# Reshaping a nanobody against bacterial glutaredoxin

Target, bacterial glutaredoxin: MKKFTIYTTNVCPYCVRAKALFDRKGFAYDELNAEDAKIREEMLAKSGGMRTVPQIFLGHIHIGGCDELYALEKDGKLDGMVEG

Starting nanobody, numbered sequentially along its chain: QVQLVETGGGLVQPGGSLRLSCTASGFTFDDLSENWVRQAPGKGLEWLSSINQKVNLILYADSVKGRFTISRDNAKNTLYLQMNSLQPDDTAVYFCAKGNGIMTIRTMNYWGQGTQVTVSS

Predicted complex (target, then binder):
Amino acid sequence: MKKFTIYTTNVCPYCVRAKALFDRKGFAYDELNAEDAKIREEMLAKSGGMRTVPQIFLGHIHIGGCDELYALEKDGKLDGMVEG
Amino acid sequence: QVQLVETGGGLVQPGGSLRLSCTASGFTFDDLSENWVRQAPGKGLEWLSSINQKVNLILYADSVKGRFTISRDNAKNTLYLQMNSLQPDDTAVYFCAKGNGIMTIRTMNYWGQGTQVTVSS
């Protein structure tokens, strides 16, 4: 099963909401805190320069933020993407 | 050098159909998602559909779900968009794009020049 990567900051309500979905679905994820400068540079490079959090990836796929993650769940796509 | 070329646009009456093609060349180690995006007159870019190389992930925007079908022919390295039940609001320049992003236009790194679709009585 594939693993998510989520970039967060210390105070981030949408990050909390995204992680709640991961936890509820039993999805594995690594959390990277973009208050660290090296992690922020990594997030910027992978997201095409997006500075907002969360930024969510599944392998090389850039999903986007919390809204995009929830849209995929609403469309029933996330389970298949994780098993994929 | 990488290149994406869209074809198949044109003028069509409301309710009509068109099939757009996008031929890709010059890509090495191509594990990129493939996407259709459109831009209506005076509007921003609107993501429409995504497909991955394995054809085990296919996504549609709600605005086109049920009317548009994305597909690809791996032998011809060609991406397609079948557009049915076209209405005047579908008038736009249609682009194919490749990148790591699905739904997220910022990470679609490679773009064609676009093909015009006009739906008019």

All structures were computer models, and the effects on binding were predicted from them rather than measured.

## The CDR2 and CDR3 loops

The first trial, L57→Y/T104→A, greatly weakened predicted binding relative to the starting nanobody, the initial reference. In CDR2, L57 had rested on target M81, while T104 in CDR3 had touched target H62 and hydrogen-bonded to the target's I63 backbone. The variant could not be placed reliably, and neither substitution could be blamed separately.

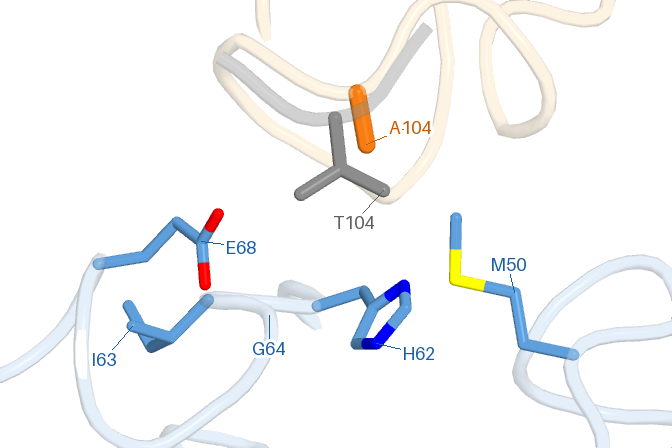
T104→A, with the old side chain gray, the new one orange, and target M50, H62, I63, G64 and E68 blue. These views use one predicted model apiece and draw its polar contacts as dashes; only those that persist from model to model count as bonds in the text.

Under R106→V, predicted binding was essentially unaffected, so the reference stayed. Arginine had hydrogen-bonded to the backbone of target G48 and leaned on target M50, whereas valine simply touched G48. Neither the positive charge nor that hydrogen bond seemed essential.

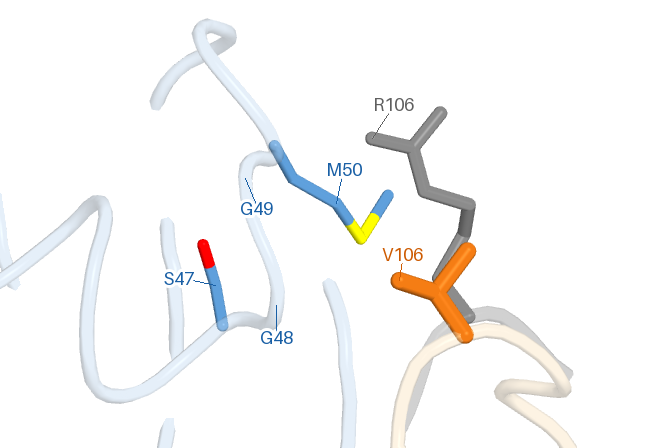
R106→V beside target S47, G48, G49 and M50.

For the L57→V variant, the predicted strength of binding grew, and it became the reference. Valine kept leucine's contact with target M81 and added target K77, while binder V55 gained contacts with target K2, I61 and M81. A shorter hydrophobic side chain may have let CDR2 settle closer.

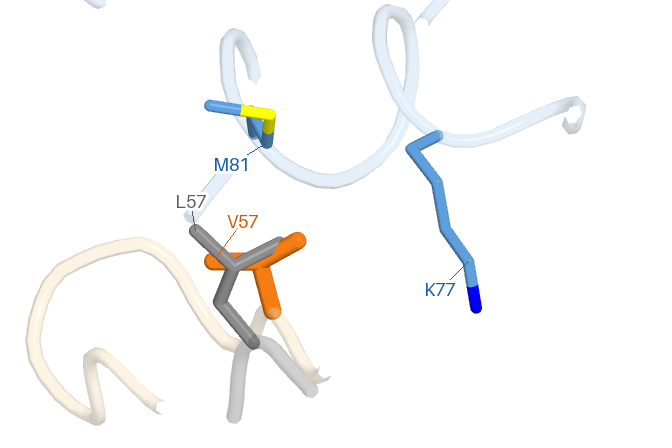
L57→V beside target K77 and M81.

The computed verdict on N52→H was an improved binder, and H52 joined V57 in the reference. Asparagine had only grazed target I61, but histidine packed against it. Its compact ring plausibly offered this hydrophobic strand residue more surface while remaining polar.

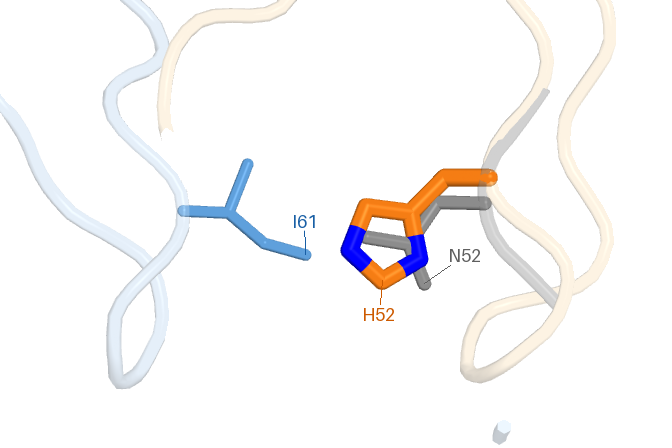
N52→H beside target I61.

## Around the target's H62 strand

Seemingly, the N100→I variant had about the same predicted affinity as the reference, and it was not kept. Isoleucine preserved the backbone-to-backbone hydrogen bond with target H62 and added packing against target H60 and H62. The lack of benefit suggested that this position worked mainly through its backbone.

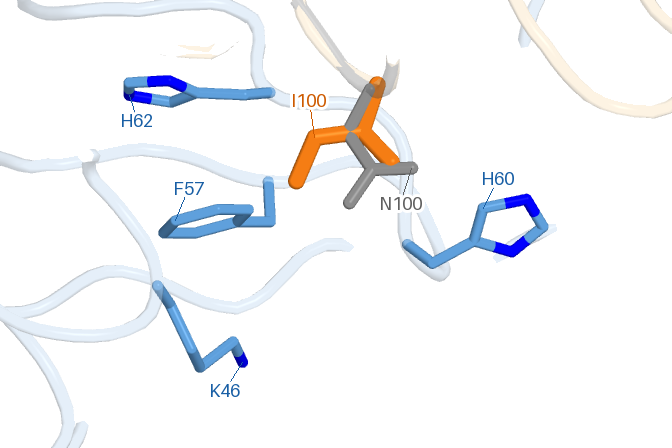
N100→I among target K46, F57, H60 and H62.

In a word, the prediction for V57→L/M103→D was worse, and by a wide margin. V57 had contacted target K77 and M81, and M103 had lain against target E68 and L72, but the variant had no dependable pose. It both undid an earlier gain and brought a negative charge near E68, effects this trial could not separate.

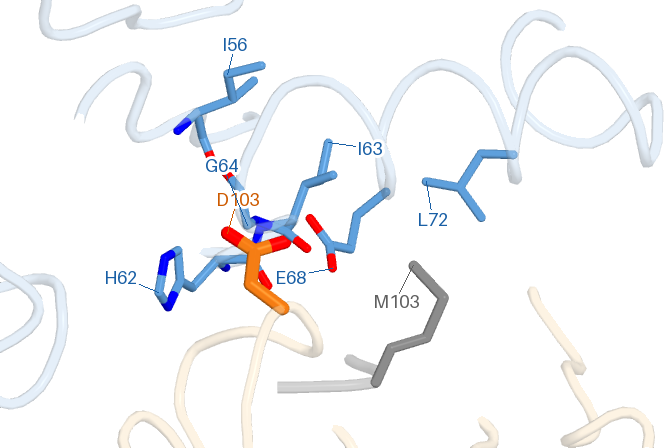
M103→D, overlaid on the earlier design's pose, near target H62, I63, E68 and L72.

For T104→N, the computed call was binding much weaker than the reference's. Asparagine hydrogen-bonded to target H62 but lost threonine's packing there and its bond to the target's I63 backbone. Binder T107 also lost its hydrogen bond to H62, although binder R106 gained one to the backbone of target G49. Polarity alone apparently could not replace threonine's branched shape.

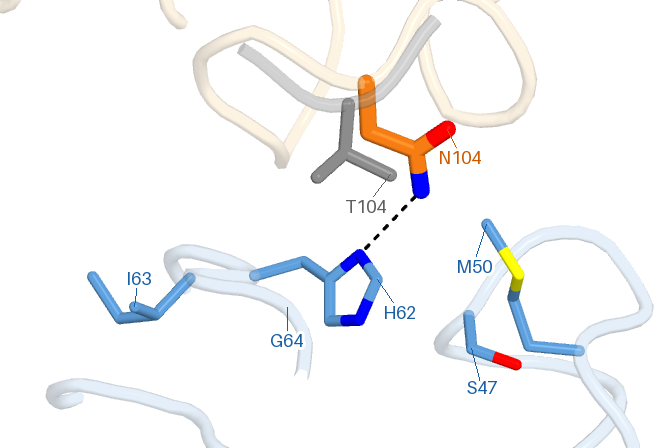
T104→N among target S47, M50, H62, I63 and G64.

Under N100→D/I102→T, predicted binding was far worse, and no credible complex emerged. Both original residues had paired with the backbone of target H62, and I102 had also covered target I61 and I63. Threonine may have been too small and polar for that patch, though the new charge at position 100 could also have been responsible.

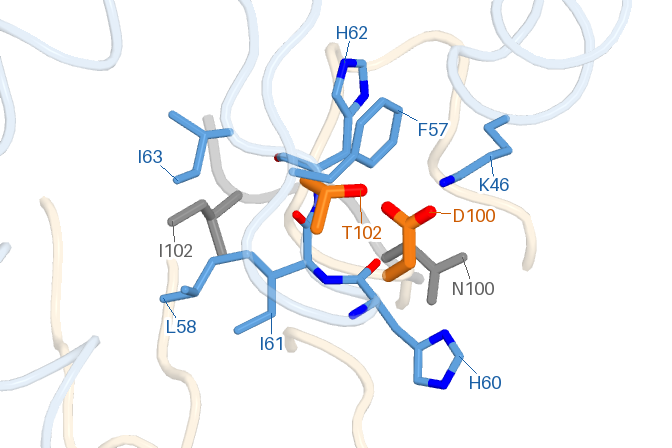
N100→D/I102→T, overlaid on the earlier design's pose, near target H60, I61, H62 and I63.

For the variant with M103→D alone, the predicted strength of binding shrank sharply. Methionine had reached target E68 and L72 on a helix, whereas the aspartate variant found no reliable placement. This substitution was therefore damaging even with V57 intact, probably because a short carboxylate suits neither an acidic neighbor nor a hydrophobic one.

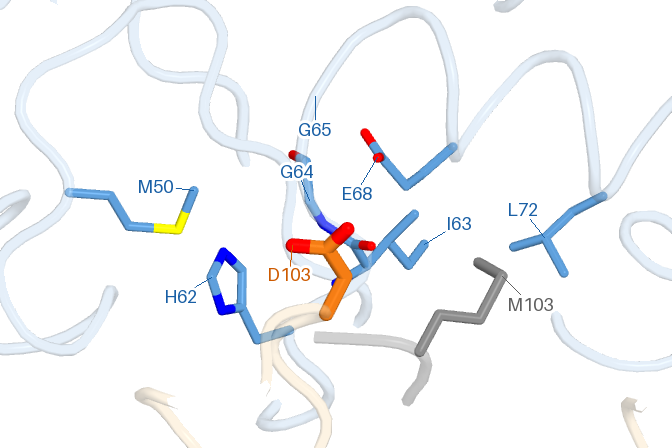
M103→D, overlaid on the earlier design's pose, near target I63, G64, G65, E68 and L72.

The computed verdict on N100→L was a roughly equivalent binder, so asparagine stayed. Leucine retained the backbone bond to target H62 and added contact with target H60. As with isoleucine, extra hydrophobic contact here brought no clear advantage.

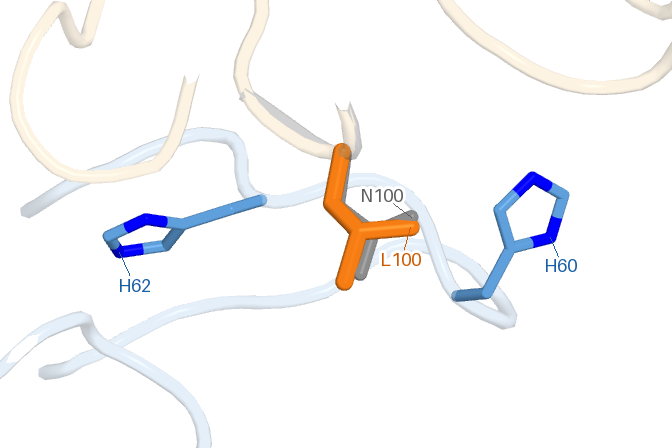
N100→L beside target H60 and H62.

The predicted affinity of V55→M/G101→H appeared far lower than the reference's. V55 had nestled among target K2, I61 and M81, and G101 had just brushed target H62. Both replacements added bulk, so crowding was plausible, but without a trustworthy pose the cause remained open.

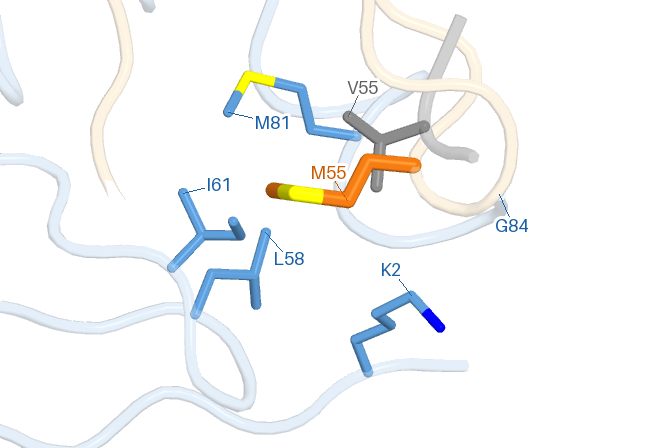
V55→M among target K2, L58, I61, M81 and G84.

## Between the target's strand and its G48 loop

Summed up briefly, the prediction for T104→G was much worse. Threonine had engaged target H62 and the target's I63 backbone, while glycine held no lasting contact. Together with the asparagine result, this suggested a need for threonine's particular combination of a methyl and a hydroxyl group.

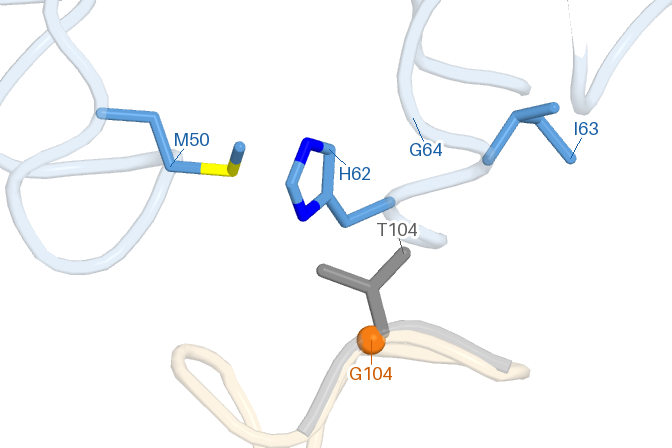
T104→G beside target M50, H62, I63 and G64.

The computed call on R106→D was greatly weakened binding. Arginine had lain against target M50, but aspartate only skimmed target S47, G48 and M50. Binder I102 and T104 lost their contacts with target I63, although T104 gained a hydrogen bond to target H62. Since valine had been tolerated, the new negative charge was a likelier cause than the loss of arginine.

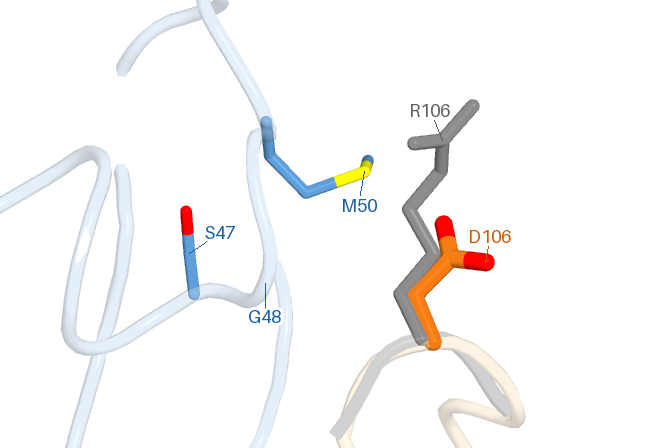
R106→D beside target S47, G48 and M50.

Under N100→I/T107→G, modelled binding was far worse. Position 100 kept its backbone bond to target H62, but glycine gave up T107's packing on target S47 and H62 and its hydrogen bond to the latter. Binder T104 also lost its hold on target H62 and I63. Because N100→I alone had been neutral, T107→G was the likely cause.

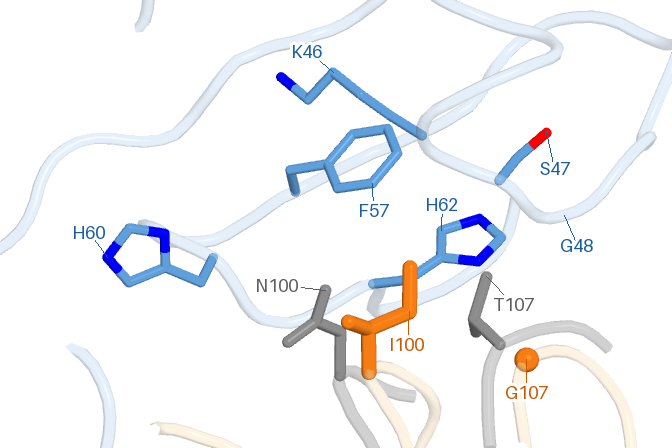
N100→I/T107→G among target K46, S47, G48, F57, H60 and H62.

For the G101→T variant, the expected strength of binding fell steeply, and no convincing pose was found. Glycine's faint contact with target H62 did not explain so large a loss. CDR3 may have needed the space glycine leaves, or backbone angles that other residues adopt poorly.

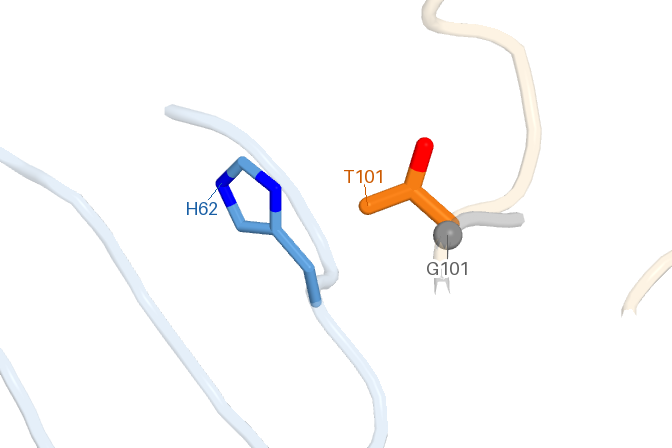
G101→T beside target H62.

The predicted verdict on T107→R was a severely impaired binder. Threonine had fitted against target S47 and H62 and hydrogen-bonded to the histidine, whereas the arginine variant could not be positioned with confidence. Glycine had apparently left this site underfilled, and arginine was probably too long for it.

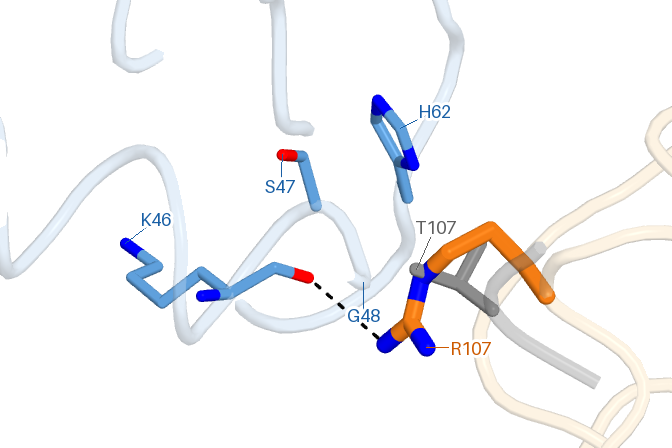
T107→R among target K46, S47, G48 and H62.

## The target's I61 patch and the interface edges

Seemingly, H52→F had a much lower predicted affinity than the reference. Phenylalanine still met target I61, but binder V57 lost its packing on target K77, binder I58 its hydrogen bond to K77, and binder I102 its contact with target I63. The larger, nonpolar ring may have displaced the surrounding loops.

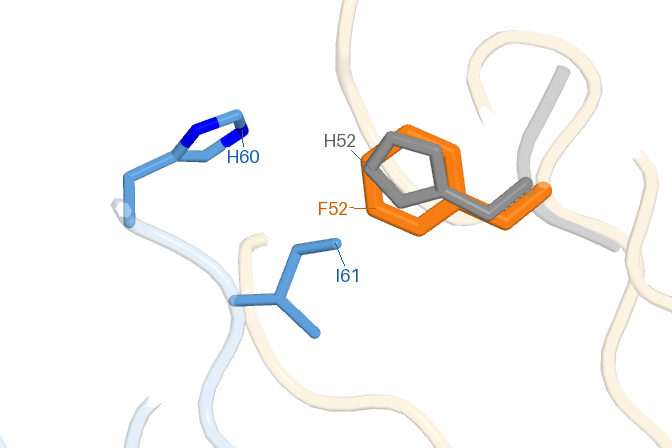
H52→F beside target H60 and I61.

In short, the prediction for V57→Y was far worse. Tyrosine kept valine's contact with target M81 but lost target K77. Binder H52 also came away from target I61, and binder T104 lost its bond to the target's I63 backbone. With valine outperforming both leucine and tyrosine, the site appeared to favor a small side chain.

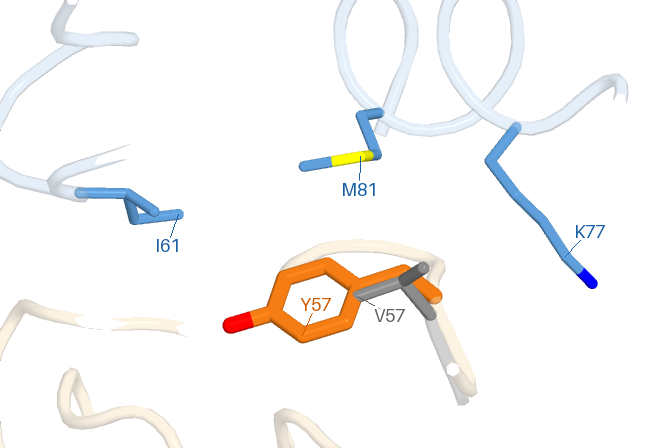
V57→Y among target I61, K77 and M81.

For K54→E/R106→N, the computed call was improved binding, and both substitutions were kept. K54 had scarcely reached target G84, whereas glutamate formed a salt bridge with target K2. N106 retained arginine's contact with target M50 while packing on target G48 and hydrogen-bonding to its backbone. Binder T104 exchanged its bond to target I63 for hydrogen bonds to the backbone and side chain of target H62. Charge pairing and a closer loop fit could each have helped, but neither substitution was tested alone.

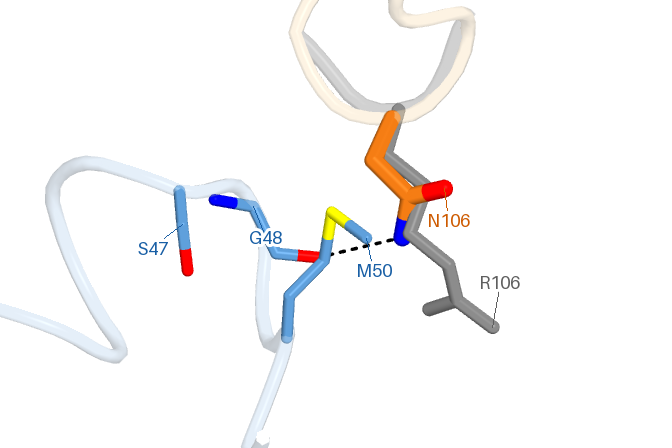
R106→N beside target S47, G48 and M50.

## The whole interface

The best design carried N52→H/K54→E/L57→V/R106→N. Its interface was modelled with confidence, and it was predicted to bind far better than the starting nanobody.

Final sequence: QVQLVETGGGLVQPGGSLRLSCTASGFTFDDLSENWVRQAPGKGLEWLSSIHQEVNVILYADSVKGRFTISRDNAKNTLYLQMNSLQPDDTAVYFCAKGNGIMTINTMNYWGQGTQVTVSS

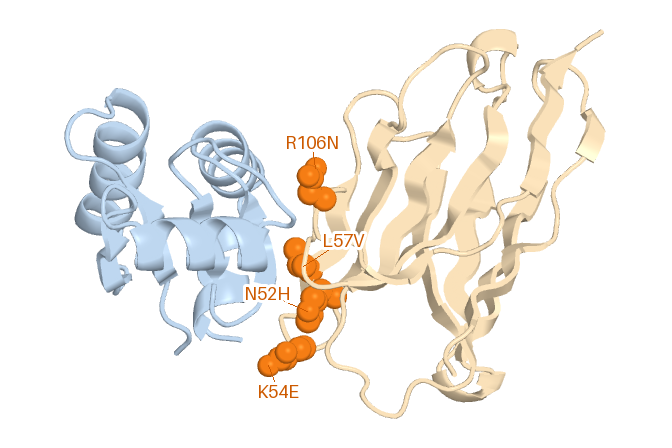
The final complex, with the target pale blue, the binder pale orange and the side chains that differ from the start as orange spheres.

The predictions favored a CDR3 that paired with the backbone of target H62 through positions 100 and 102, with glycine between them and threonines at 104 and 107 against that histidine. Hydrophobic I102 covered the target's strand, and M103 reached its helix. Position 100 accepted asparagine, isoleucine or leucine, and position 106 accepted arginine, valine or, alongside E54, asparagine.

In CDR2, the predictions favored compact side chains on the target's I61 and M81 patch: histidine at 52 and valines at 55 and 57, with glutamate at 54 plausibly helping opposite target K2. Binder D31, I58, L59 and K65 also made contacts but were never varied. The changes predicted to be worth avoiding were aspartate at 103 or 106, large aromatic rings at 52 or 57, a side chain at 101, and shrinking or enlarging the threonines at 104 and 107.